# Side-chain edits to a minibinder against nucleoside 2-deoxyribosyltransferase

The surface covered on this Pseudomonadota nucleoside 2-deoxyribosyltransferase includes an extended N-terminal stretch with exposed backbone and hydrophobic side chains, a neighbouring helix end, and a patch rich in acidic residues. A helical minibinder of 94 residues lies across it. All structures and outcomes here are computed, and none is measured.

Target sequence: MFEIVEAGKGFYLASRASIPERSAQWRHLRDEKGWNIISTWIDEAGAGETACFGELWSRIKGEISGASCLLLYVEPDDFPLKGALVEVGLAMGEGIPIYVAAPGITLEGLTMRPLGSWVIHPTVTVFQSLDDALEAAAKHPGVRKVI

Starting binder sequence: SAEKIYKKLEKGLKRAKKDLGLVVTPDAKKRIRRYVNAALRKAKKAKDPEKKIKIIVQAANTLLNDAKSSPKDPKKAGELIKKYRKEFKEVLKQ

Modelled complex:
Amino acid sequence: MFEIVEAGKGFYLASRASIPERSAQWRHLRDEKGWNIISTWIDEAGAGETACFGELWSRIKGEISGASCLLLYVEPDDFPLKGALVEVGLAMGEGIPIYVAAPGITLEGLTMRPLGSWVIHPTVTVFQSLDDALEAAAKHPGVRKVI
Amino acid sequence: SAEKIYKKLEKGLKRAKKDLGLVVTPDAKKRIRRYVNAALRKAKKAKDPEKKIKIIVQAANTLLNDAKSSPKDPKKAGELIKKYRKEFKEVLKQ
Repeated sequence: MFEIVEAGKGFYLASRASIPERSAQWRHLRDEKGWNIISTWIDEAGAGETACFGELWSRIKGEISGASCLLLYVEPDDFPLKGALVEVGLAMGEGIPIYVAAPGITLEGLTMRPLGSWVIHPTVTVFQSLDDALEAAAKHPGVRKVI
Repeated sequence: SAEKIYKKLEKGLKRAKKDLGLVVTPDAKKRIRRYVNAALRKAKKAKDPEKKIKIIVQAANTLLNDAKSSPKDPKKAGELIKKYRKEFKEVLKQ
């Protein structure tokens, strides 16, 4: 069954934008696997295609505000997180669920290094795999289209 | 009838790309051209009419999302998003 979803409904995917192979993976999930990823940055293949970073961050804020949830994907080599933490903060402020896919990352101590104590917030759930984070996100309306 | 549905969706997507391209930011217009044209080519090559429909519907959803996210003319973009969402939904009912 095929569905035209309400524009802006789906999940916001945050990950390191400077890795073209990673944004291609997200486009593949959206275009071939039916995941309703609403992040427009994944079509810009990282930096260099936007002429205005102020416009970019206004766009991101609007996208997160309308999303059913946010999924943050992070690998050990992605630290320190910079823009991704701003995106997480926007999602936390909106009160939407935040799913963190953190393969290869062990959280340690009271502050949950290297992610940070923010992962203890009630809206945040951390997973060791992308697939588990995606399955959690799939419980929300508009996140996955029928394949 | 799946082939008829595909042909109607294909025509609608081409028109939506043109119309929404006029009311979104220049960067959004560039993104829209890229992924819509890729989807049109891929759907043309697909063997199965239901796969063709799937590809076009995914591109339509991406297009409407991008237009909502990146309007140059928010009022006109909103009107066109509503128009094309209704059109695509009606075609899929057939």

Binder helix 2 faces the acidic patch around target D43 and E44. Helix 3 runs from target F2 to E63, and helix 4 covers target I4. Each candidate is made from, and compared with, the incumbent, meaning the best design so far.

## The target's N-terminal stretch

The first candidate combines R85A and K89R in helix 4, and predicted binding is improved. Binder R85 lies against target I4 and E6 and hydrogen-bonds to the V5 backbone, whereas alanine only grazes I4. At position 89, arginine keeps lysine's contact with target I4 and adds a hydrogen bond to its backbone. That bond may compensate for the one given up, but neither edit is tested alone. Both are carried forward.

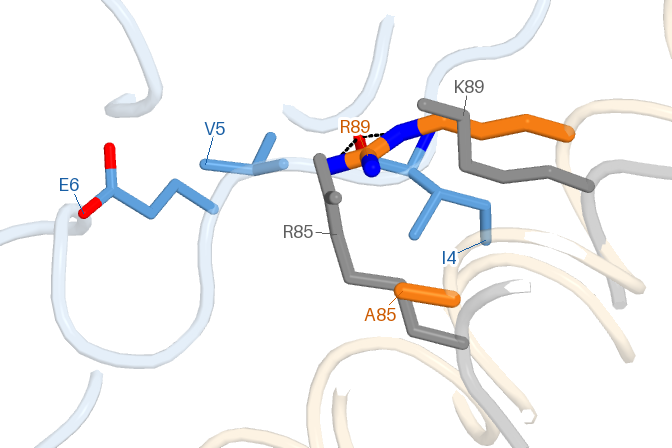
R85A and K89R beside target I4, V5 and E6, with old side chains in gray, new ones in orange and target residues in blue. These views use one predicted model apiece and draw its polar contacts as dashes; the text follows the consensus of the predictions, so the two can differ.

With K68R, in helix 3, the modelled interaction gets weaker. Either side chain rests against target A7, so the local contact does not explain the result. Elsewhere, binder D27 gains a hydrogen bond to target T50, while binder R31, K42 and Q58 lose their packing against target T40, E32 and G34. The incumbent keeps K68.

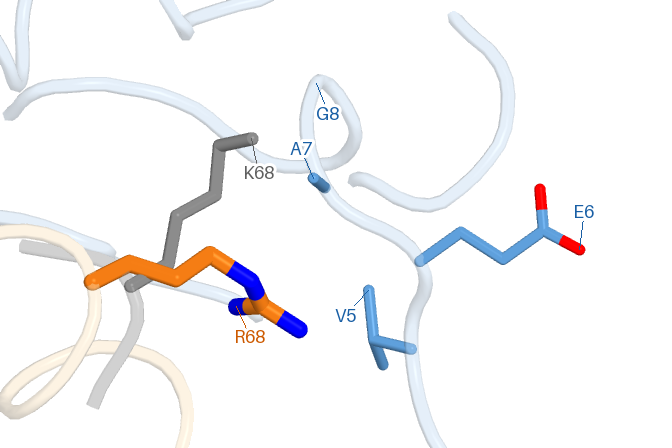
K68R near target V5, E6, A7 and G8.

## The acidic patch and the central helix

R31S makes the binder far less likely to bind, by the model. Binder R31 lies along target T40 and D43 and forms a salt bridge with E44, despite the like charge of target R59 nearby. Serine has neither the reach nor the charge to do this, which may be why no reliable placement of the binder emerges. The edit is dropped.

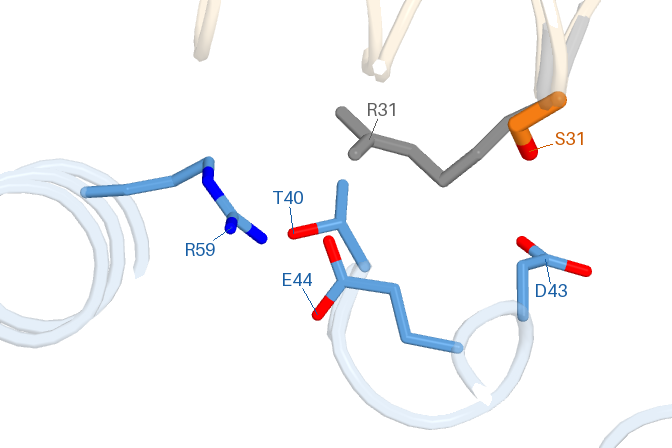
R31S laid onto the incumbent's pose, with target T40, D43, E44 and R59.

Together, Q58W and N61T are predicted to destabilize the complex severely. In the incumbent, binder Q58 contacts target G34 and K145, and binder N61 hydrogen-bonds to the backbone of target E3 and V5 while touching I4 and K145. The candidate has no dependable pose. Tryptophan may be too bulky, or threonine too short to reach the backbone, but their effects cannot be separated. Neither is kept.

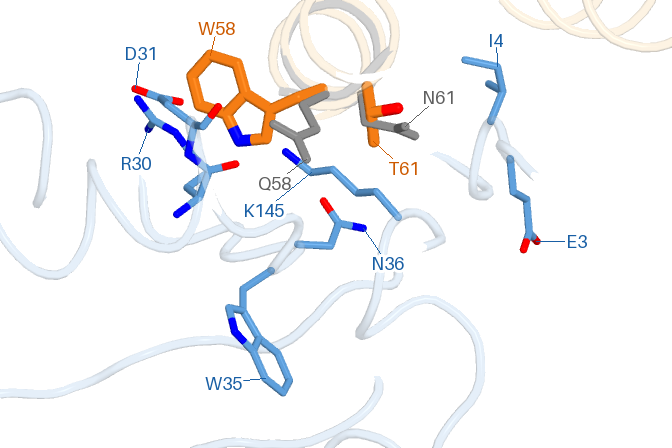
Q58W and N61T laid onto the incumbent's pose, among target E3, I4, R30, D31, N36 and K145.

R31Q is expected to reduce affinity sharply. Glutamine is longer than serine and can donate hydrogen bonds, yet it cannot reproduce the salt bridge to target E44, and the binder's position is again uncertain. A neutral polar group appears insufficient, so R31 stays.

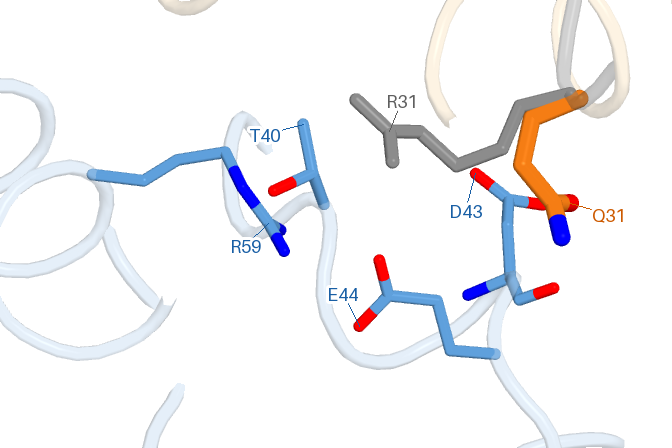
R31Q superimposed on the incumbent's pose, near target T40, D43, E44 and R59.

For R34D, predicted binding is greatly reduced. Binder R34 only brushes target D43 in the incumbent. Aspartate makes no lasting contact, the binder shifts, and its R31, K42 and Q58 lose packing contacts. So light a touch hardly accounts for the drop; more plausibly, replacing a positive charge with a negative one brings repulsion from the acidic patch. The incumbent stands.

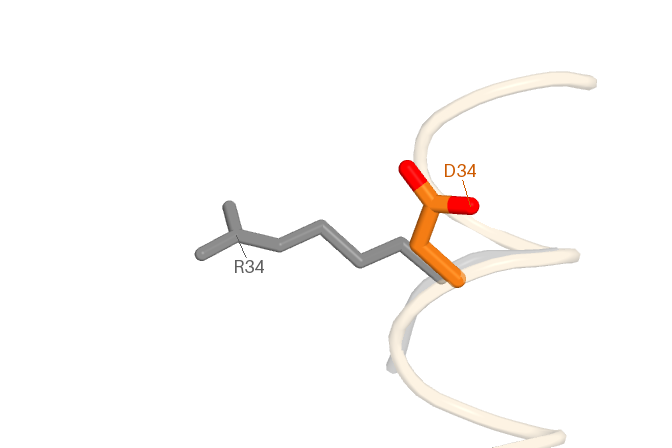
R34D, with the old binder laid onto the new pose and no target residue near enough to be drawn.

The charge reversal R31E leaves the design much less likely to bind, by the model, and no trustworthy pose is found. Glutamate could in principle pair with target R59, but it would also face D43 and E44. Serine, glutamine and glutamate all suggest that this position needs arginine's charge, reach or both. The edit is set aside.

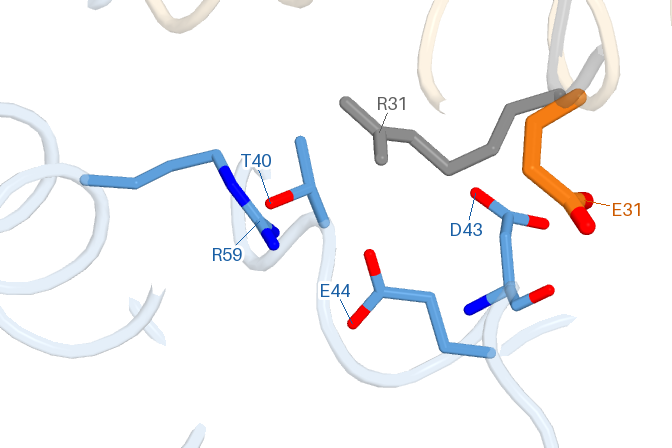
R31E placed on the incumbent's pose, with target T40, D43, E44 and R59.

Pairing R34E with S69A is predicted to destabilize the complex. Binder E34, like D34, holds no consistent contact with the target. Binder A69 sits against target R59 and E63 but lacks the hydroxyl through which serine bonds to E63. Charge repulsion, the missing bond or both could be responsible, and neither edit is retained.

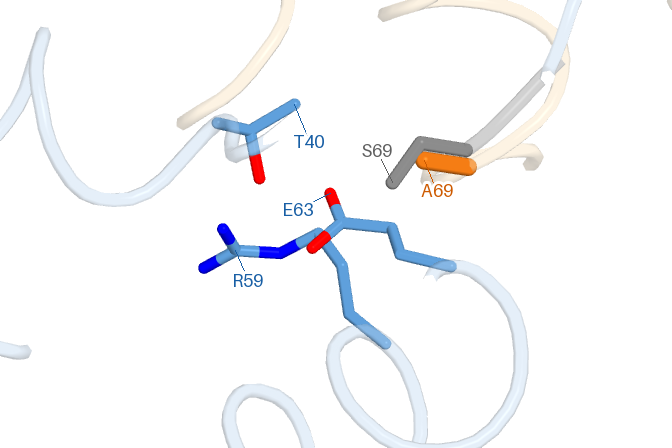
S69A beside target T40, R59 and E63.

When the edit is N65E, the modelled interaction gets much weaker. Binder N65 hydrogen-bonds to target N36 and the G8 backbone and leans on I38. Glutamate keeps the G8 and I38 contacts and reaches A7, but loses the bond to N36, and contacts rearrange elsewhere. A longer, charged side chain that cannot normally donate a hydrogen bond probably suits this spot poorly. N65 remains.

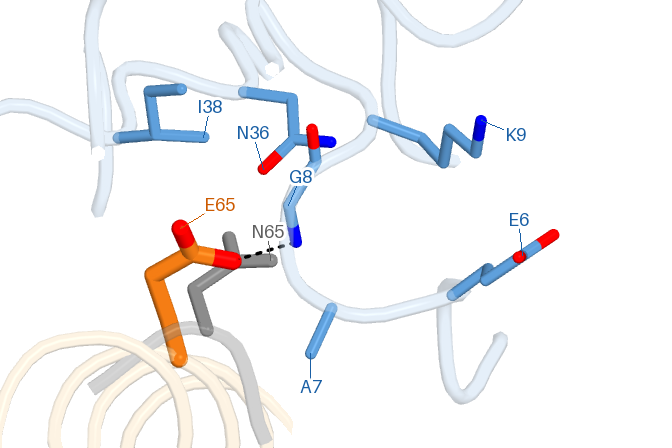
N65E among target A7, G8, N36 and I38.

## Helix 3 between the target's termini

N61Q is expected to enhance affinity. Glutamine keeps the hydrogen bond to the target's V5 backbone and the contact with K145. It gives up the E3 bond and the I4 contact, and packs against V5 and N36 instead. Binder K54 and L92 also gain contacts with target I147 and E3, while binder Q58 loosens its hold. The extra methylene may fill the space better while preserving an amide for backbone bonding. This candidate becomes the incumbent.

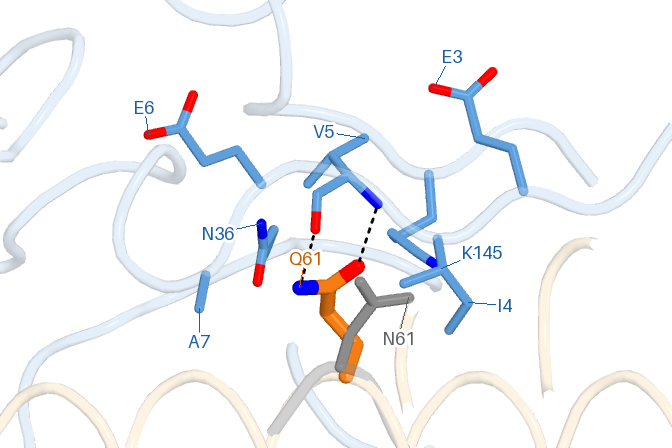
N61Q with target E3, I4, V5, N36 and K145.

Q58N is predicted to stabilize the complex further. Binder Q58 now only skims target R30, D31, G34, K145 and I147. The shorter asparagine settles against target D31 and hydrogen-bonds to its backbone, although binder K54 loses touch with I147. A well-placed amide seems to be worth more than several glancing contacts, and the edit is carried forward.

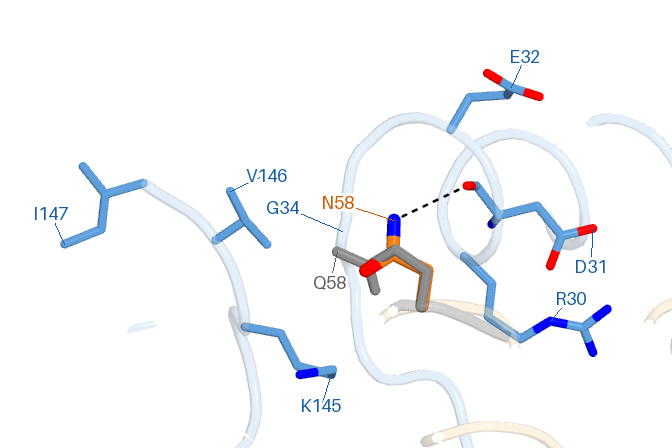
Q58N near target R30, D31, G34, K145 and I147.

With E50M, predicted binding is essentially unchanged. Binder E50 scarcely meets target F2, while methionine lies against both M1 and F2. The added hydrophobic contact brings no clear benefit, perhaps because it involves a potentially mobile chain end. The incumbent keeps E50.

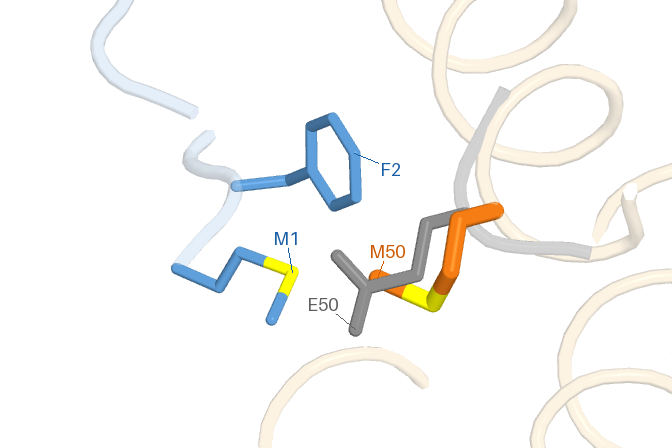
E50M beside target M1 and F2.

E50D leaves the design about as likely to bind, by the model. Aspartate, like glutamate, makes only marginal contact with target F2. Along with the methionine result, this suggests a tolerant position at the rim. The edit is not adopted.

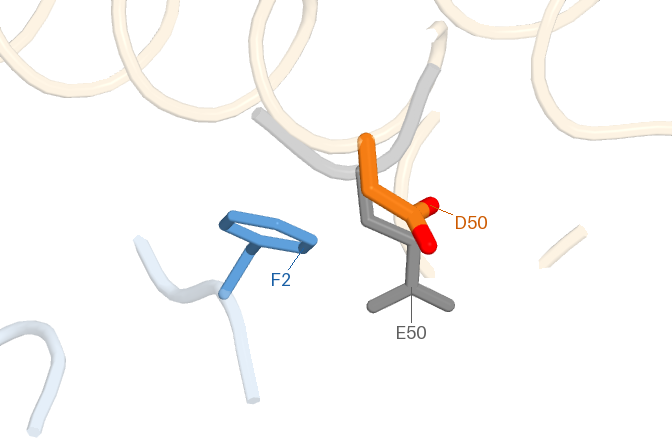
E50D beside target F2.

After K54Q, the modelled interaction stays much the same. Binder K54 touches target F2, K33 and V146 and hydrogen-bonds to the E32 backbone. Glutamine retains only the F2 contact, but binder K51 forms a salt bridge with target E32, which may offset the loss. K54 is kept.

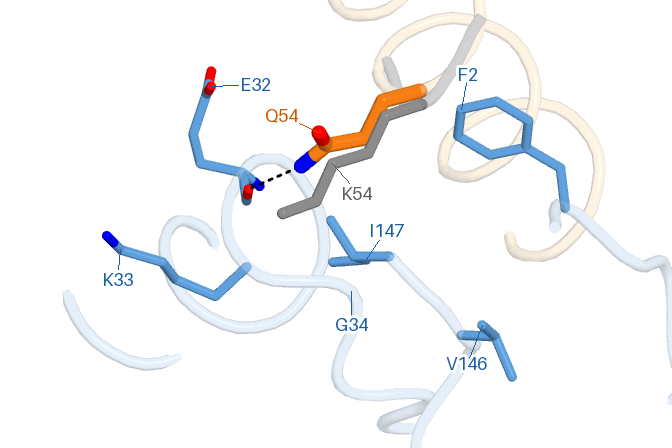
K54Q with target F2, E32, K33 and V146.

Combining Q61L with R89V is expected to reduce affinity markedly. Binder Q61 and R89 hydrogen-bond to the backbone of target V5 and I4, respectively, and neither hydrophobic side chain can do so. The model cannot place this candidate with confidence. Leaving that backbone without partners is a plausible cause, though the loss cannot be assigned to either edit. Both are discarded.

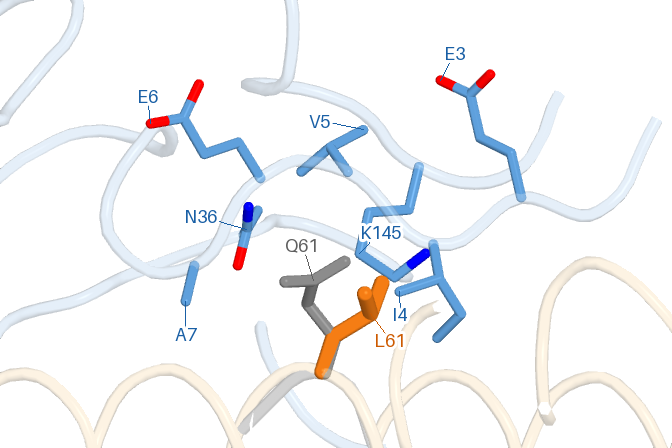
Q61L laid onto the incumbent's pose, near target E3, I4, V5, N36 and K145.

## The assembled interface

The best design overall carries Q58N, N61Q, R85A and K89R. Its interface is modelled with confidence, and its predicted binding is greatly improved over the start.

Final binder sequence: SAEKIYKKLEKGLKRAKKDLGLVVTPDAKKRIRRYVNAALRKAKKAKDPEKKIKIIVNAAQTLLNDAKSSPKDPKKAGELIKKYAKEFREVLKQ

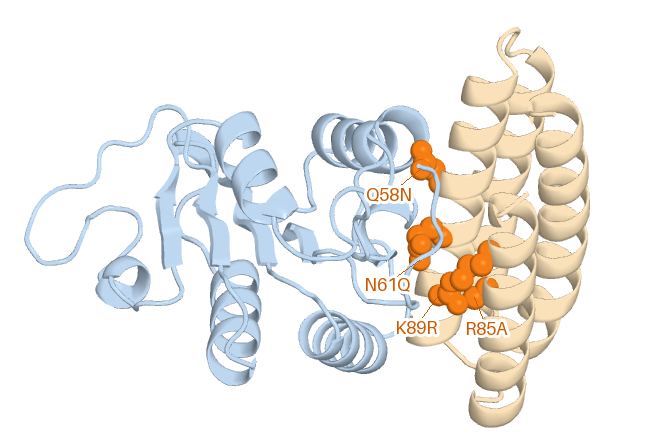
The whole final complex, with the target in pale blue, the binder in pale orange and side chains that differ from the start as orange spheres.

## What the target wants

The predictions favor positive charge on helix 2, facing target D43 and E44. The clearest case is binder R31, where neutral polar and acidic replacements all fare very poorly. Acidic residues are also best avoided at binder position 34.

Along helix 3, the model prefers neutral amides of suitable length: asparagine at 58 for the target's D31 backbone, glutamine at 61 for the V5 backbone, and asparagine at 65 for G8 and N36. Glutamate at 65 is disfavored, and lysine is preferred to arginine at 68. On helix 4, A85 and R89 are favored as a pair, with arginine bonding to the target's I4 backbone.

Binder I53, F88 and L92 provide hydrophobic cover for target F2 and I4, though they are never varied. Positions 50 and 54 tolerate the replacements tried. Evidence from paired edits is less specific, but it cautions against tryptophan at 58 and against removing the hydrogen-bonding groups of binder Q61, S69 and R89.